The starting design was a nanobody (VHH) set against the chemotaxis protein CheY from Geobacteraceae.

Target sequence: MGGNFVVKRRVLIVDDTADIRLMLRYLIERENYEIVAEAADGVEAVERFFECRPDITIMDIDLPFKSGVQAAREILSRNGGARIIFCSGTAKHQELSELGSGGELPSFIRKPFLPAQLYRAMDMQC

Starting nanobody: QVQLVESGGGSVQAGGSLRLSCAASGYTISGHVNAWFRQAPGKGDERVAVIEDYAGFTNYADSVKGRFTISQDNAKNTVYLQMNSLKPEDTALYYCASLDAAISRADGYNWGQGTQVTVSS

Residues are numbered sequentially along each chain, not by an antibody scheme. All structures and binding outcomes here were computed rather than measured.

The nanobody's CDR2 lay on a largely hydrophobic patch formed by the target's helical Leu22, Met23, Tyr26 and Leu27 and its loop residues Pro112 to Leu114. CDR3 reached a more polar region around the target's Asp16, Thr17, Asp62 and Lys111. The binder's framework residue Arg47 formed a salt bridge with target Asp19.

## Mutant 1: G56T+S104N

Predicted binding after G56T+S104N fell sharply. The binder's Gly56, in CDR2, had made a backbone hydrogen bond to target Tyr26, and its Ser104, in CDR3, a hydrogen bond to target Lys111. The mutant could not be placed reliably, so its contacts were unknown and neither swap could be singled out.

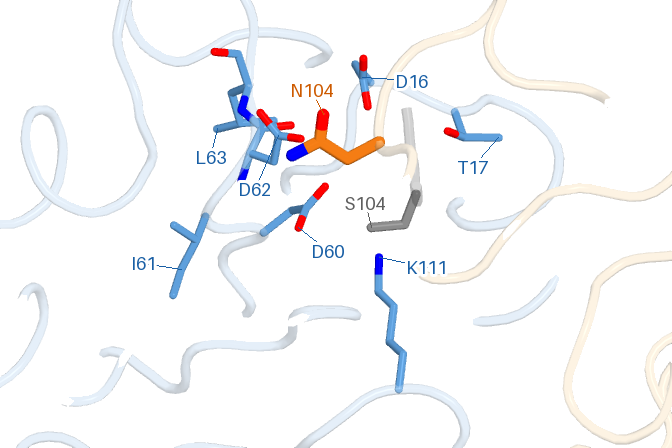
S104N laid onto the earlier pose near target Asp60, Asp62 and Lys111, with the old side chain gray, the new one orange and target residues blue. Each close-up shows one of several predicted models, with close polar atoms joined by dashes; the text goes by what most predictions agree on, which may be fewer bonds.

## Mutant 2: Y54F+R105I

Y54F+R105I was a large predicted setback. The binder's Tyr54 had rested on target Pro112, Phe113 and Leu114, while its Arg105 had formed a salt bridge with target Asp62. The swaps removed a hydroxyl and a positive charge, but with no trustworthy model of the complex, their effects remained unclear.

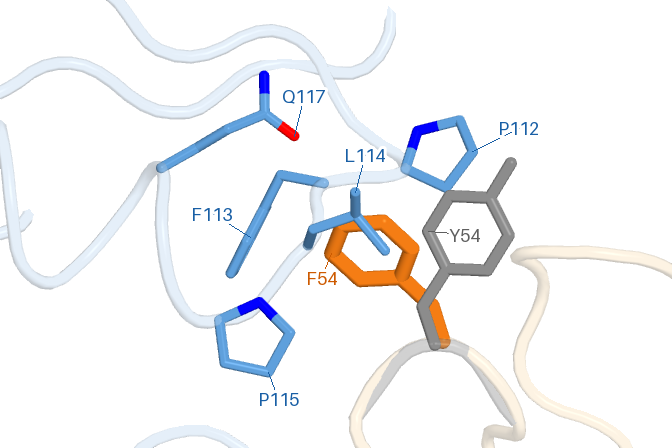
Y54F laid onto the earlier pose beside target Pro112, Phe113 and Leu114.

## Mutant 3: A55V

Engagement of the target by the A55V mutant was predicted to wane. Ala55, in the binder's CDR2, had touched target Met23 and Leu27. Valine is a plausible partner for such nonpolar residues, yet no dependable binding arrangement emerged to explain the result.

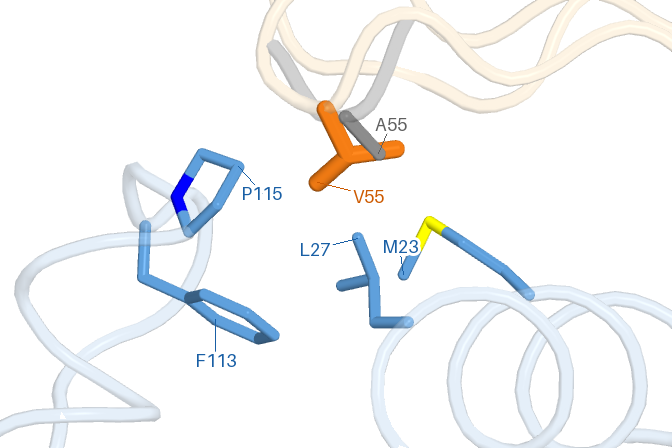
A55V with target Met23, Leu27, Phe113 and Pro115.

## Mutant 4: A106S

Predicted binding after A106S improved. In the binder's CDR3, serine kept alanine's backbone hydrogen bond to target Asp16, but not the packing there or the bond to Thr17. The binder's Ser104 and Arg105 also lost hydrogen bonds to target Lys111 and Thr17, respectively. A small polar residue is reasonable beside an aspartate, but these contacts did not explain the gain. This mutant became the best design so far.

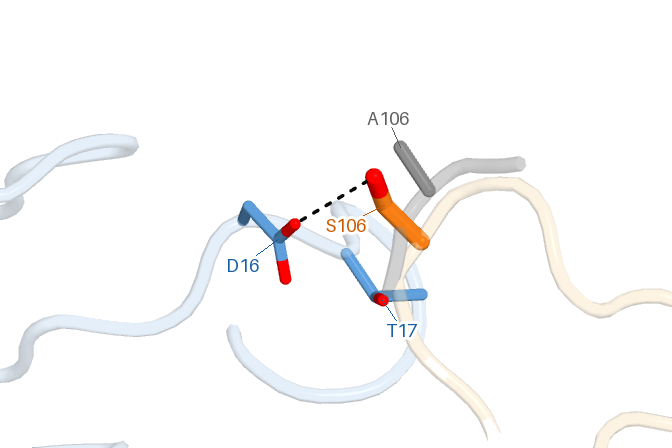
A106S beside target Asp16 and Thr17.

## Mutant 5: G31A+L99V

G31A+L99V amounted to a severe computed setback. Gly31, in the binder's CDR1, had only grazed target Pro112, and Leu99, in CDR3, had leaned on target Thr17 and Ile20. Alanine restricts the backbone and valine shortens the side chain's reach. Either might have mattered, but the mutant's position on the target was too uncertain to tell.

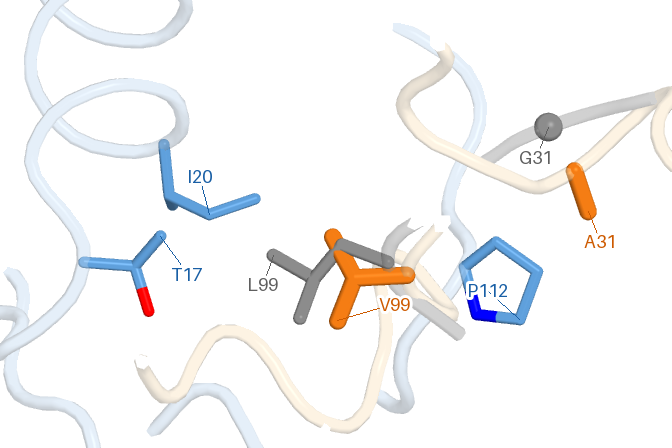
G31A+L99V laid onto the earlier pose near target Thr17, Ile20 and Pro112.

## Mutant 6: E52M

With E52M, modelled engagement of the target strengthened. Glu52, in the binder's CDR2, had contacted only target Met23, whereas methionine spanned Asp19, Ile20 and Met23. A flexible, uncharged chain probably suited this partly hydrophobic surface better than a carboxylate near Asp19. Elsewhere, the binder's Arg105 gained a salt bridge to target Asp16, though its Tyr54 left target Phe113. E52M was carried forward with A106S.

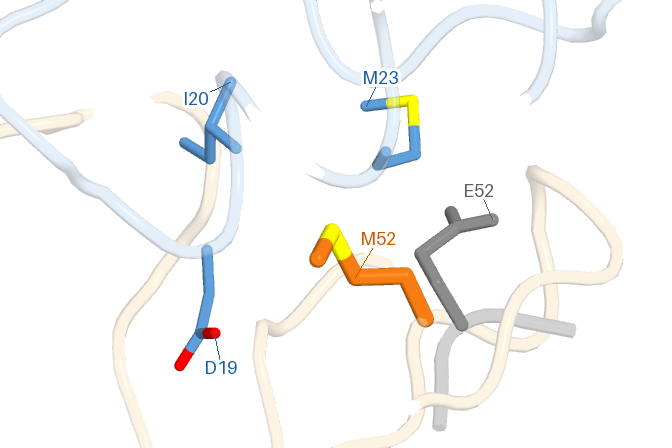
E52M against target Asp19, Ile20 and Met23.

## Mutant 7: S104V+R105H

Binding after S104V+R105H was predicted to weaken. The binder's Ser104, again hydrogen-bonded to target Lys111 in the best design so far, gave way to a valine that merely packed on target Ile20 and Lys111. Arg105 had bridged target Asp16 and Asp62, whereas the shorter, mostly neutral histidine only brushed Asp16. Either polar loss could have contributed.

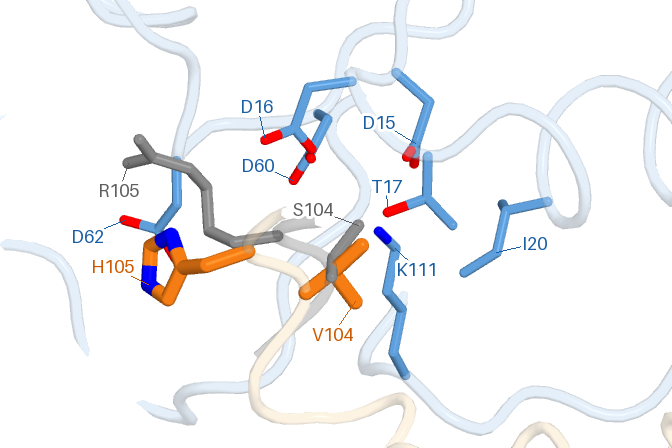
S104V+R105H near target Asp16, Ile20, Asp62 and Lys111.

## Mutant 8: Y54W+A55V

Y54W+A55V was a predicted improvement. The binder's Tyr54 had by now touched only target Pro112, and tryptophan added Met23 and Phe113. Valine extended alanine's contact with target Met23 to Leu27, Phe113 and Pro115. Together they appeared to fill the hydrophobic patch more completely. A55V had fared worse alone in the starting design, so its effect may depend on its neighbors, and Y54W was never tested alone. Both swaps were kept.

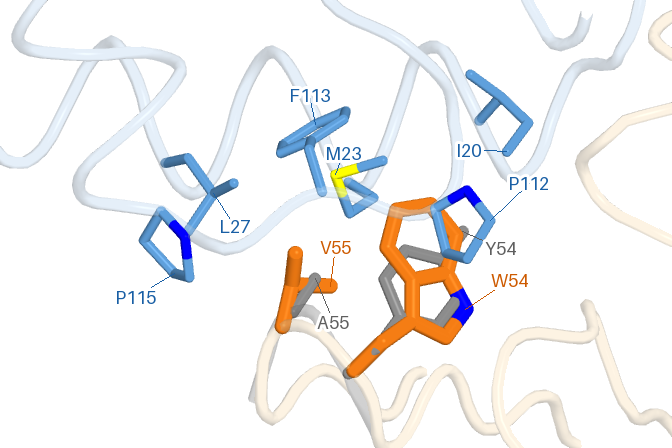
Y54W+A55V among target Met23, Leu27, Pro112, Phe113 and Pro115.

## Mutant 9: S104V

Predicted engagement by the S104V mutant dropped steeply. In the best design so far, the binder's Ser104 now made a backbone hydrogen bond to target Thr17 and a hydrogen bond to Asp60. Valine only rested against Thr17, and the binder's Arg105 lost its salt bridge to target Asp16. This single swap suggested that the site favored a small hydrogen-bonding side chain over a branched nonpolar one.

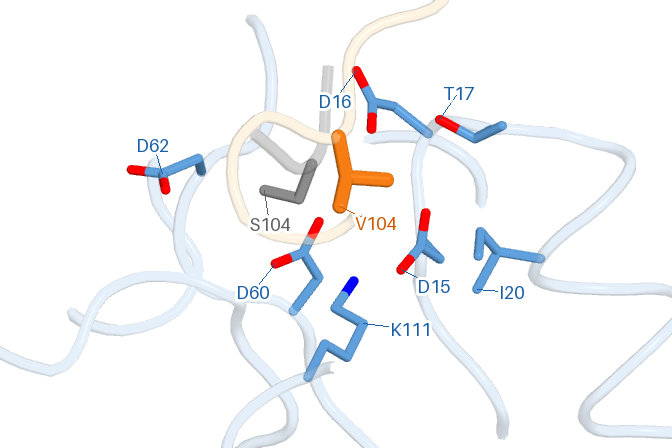
S104V near target Asp16, Thr17 and Asp60.

## Mutant 10: S104K+R105P

Computed binding after S104K+R105P was much reduced. The binder's new lysine touched target Asp62 but made neither of serine's hydrogen bonds. Proline contacted target Asp16 without arginine's salt bridges, and the binder's Ser106 lost its backbone bond to that aspartate. Moving the positive charge one position along evidently did not preserve the network, although proline may also have distorted the loop.

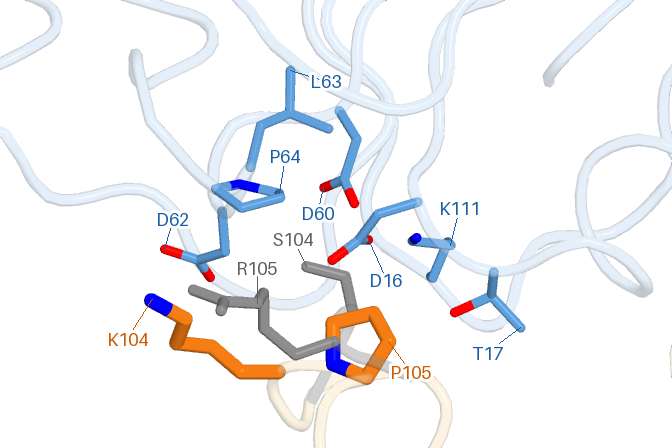
S104K+R105P near target Asp16, Asp60, Asp62 and Pro64.

## Mutant 11: V55F

V55F proved a major setback in the predictions. Phenylalanine kept the contacts of the binder's Val55 and added target Leu114, but the adjacent Trp54 lost its hold on target Met23 and Phe113. The larger ring probably crowded its neighbor, a cost that new contacts in CDR3 did not offset.

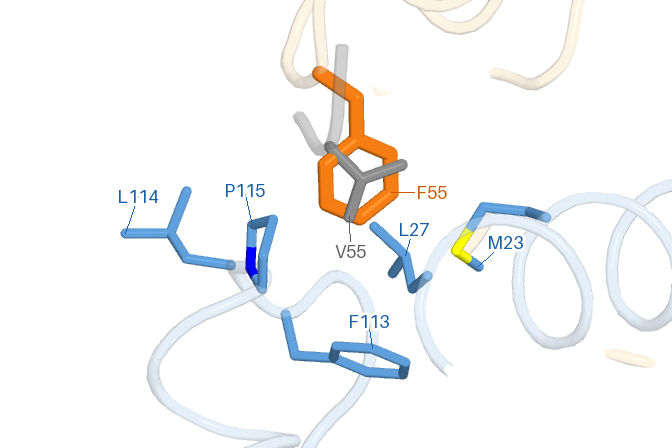
V55F against target Met23, Leu27, Phe113, Leu114 and Pro115.

## Mutant 12: A101H+R105H

The A101H+R105H mutant was expected to engage the target far less well. At CDR3 position 101, histidine traded alanine's contact with target Pro112 for Ile20 while still touching Lys111. At 105, histidine lay against target Asp62 with neither salt bridge. The binder's Trp54 gained a hydrogen bond to the backbone of target Phe113 but left Met23. Lost charge and added bulk were both possible causes.

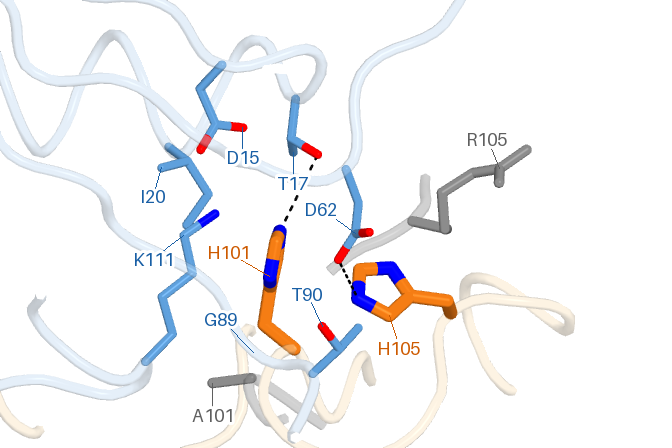
A101H+R105H near target Ile20, Asp62 and Lys111, with the old binder laid onto the new pose.

## Mutant 13: F57L

Predicted binding after F57L declined greatly. Phe57, in the binder's CDR2, had covered target Leu22, Met23 and Tyr26, whereas leucine reached only Tyr26. The binder's Val33 and Met52 also slipped off target Ile20. Hydrophobicity alone seemed insufficient, and the broad ring probably helped seat the nanobody on this helix.

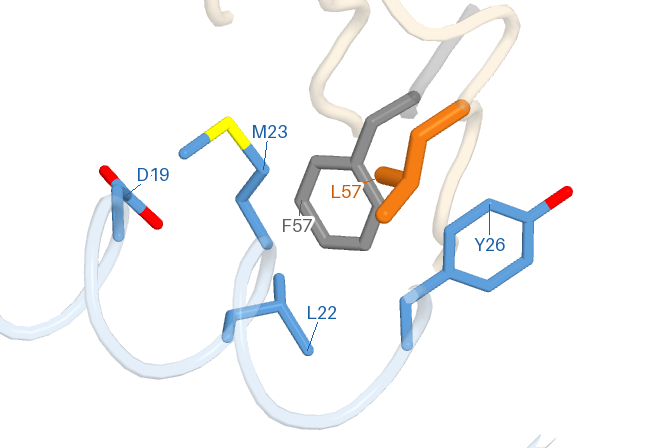
F57L beside target Leu22, Met23 and Tyr26.

## Mutant 14: S106F

S106F was a computed setback. Phenylalanine packed on target Asp16 and Pro64 but gave up serine's backbone hydrogen bond to Asp16. The binder's Arg105 lost its salt bridge to the same aspartate, and its Ala102 left target Gly89. The bulky ring may have displaced CDR3 from its polar partners.

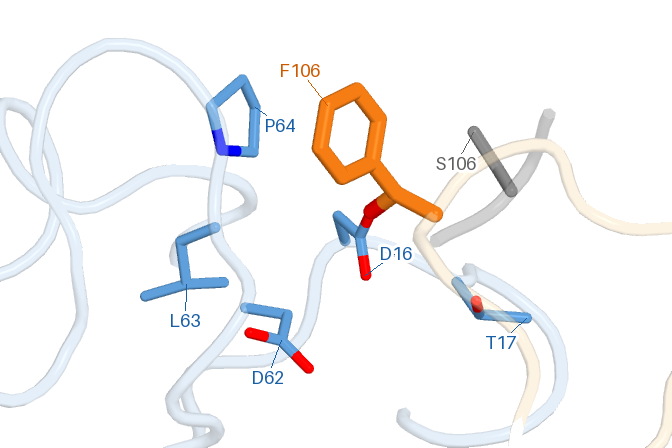
S106F near target Asp16 and Pro64.

## Mutant 15: S106G

Modelled engagement by the S106G mutant weakened. Glycine made backbone hydrogen bonds to both target Asp16 and Thr17, but lacked serine's packing on Asp16. The binder's Ser104 lost its bond to target Asp60, and its Ala102 left target Gly89. Removing the side chain may have loosened the loop.

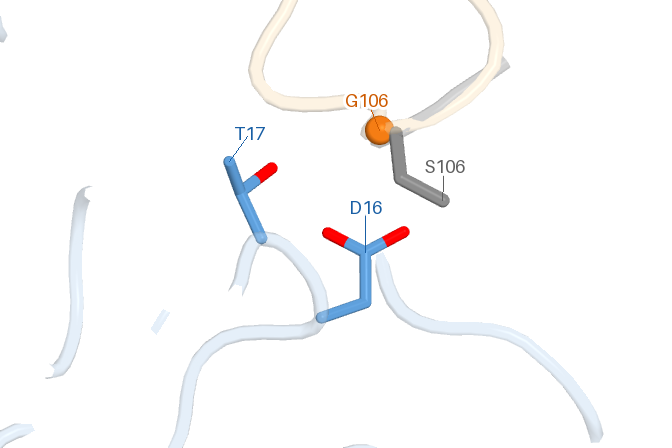
S106G beside target Asp16 and Thr17.

## Mutant 16: F57W+S104L

Binding after F57W+S104L was predicted to be far weaker. Tryptophan enlarged the binder's ring that had covered target Leu22, Met23 and Tyr26, and leucine removed the serine that had bonded to target Thr17 and Asp60. No credible complex emerged, so the swaps could not be judged separately.

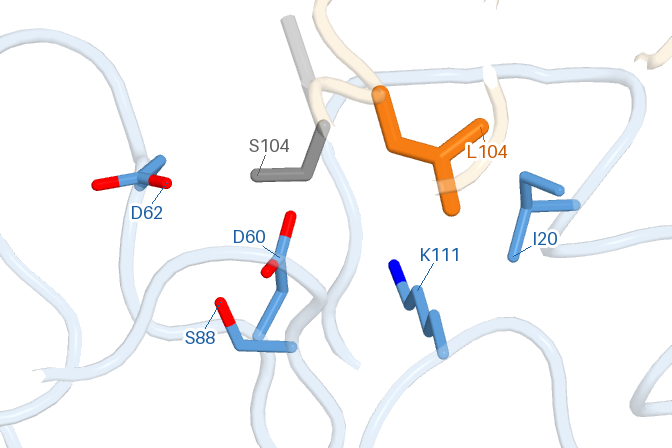
S104L near target Ile20, Asp60, Asp62 and Lys111.

## The resulting design

The best design overall was mutant 8, carrying E52M+Y54W+A55V+A106S. Its predicted binding was far better than the starting design's, and its interface was modelled with moderate confidence.

Final nanobody: QVQLVESGGGSVQAGGSLRLSCAASGYTISGHVNAWFRQAPGKGDERVAVIMDWVGFTNYADSVKGRFTISQDNAKNTVYLQMNSLKPEDTALYYCASLDAAISRSDGYNWGQGTQVTVSS

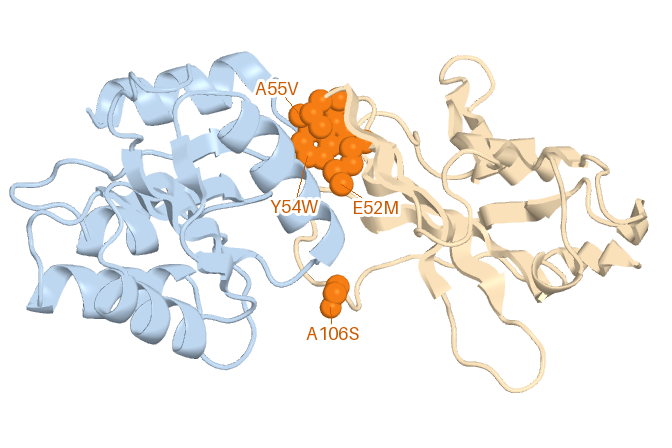
The whole final complex, with the target pale blue, the binder pale orange and the side chains that differ from the start as orange spheres.

On the target's patch around Ile20, Met23, Leu27 and Phe113, the predictions favored well-fitted hydrophobic side chains in CDR2: methionine at 52, tryptophan at 54 together with valine at 55, and phenylalanine at 57. Size mattered, since both a ring at 55 and the smaller leucine at 57 fared much worse.

Toward the target's Asp16, Thr17, Asp60 and Asp62, they favored a polar CDR3, with small, hydrogen-bonding serines at 104 and 106 flanking Arg105 and its salt bridges. Every mutant lacking that arginine fared worse, although it was never swapped alone. The predictions argued against nonpolar bulk at 104 or 106, glycine at 106, and adding contacts at one position at the expense of its neighbors.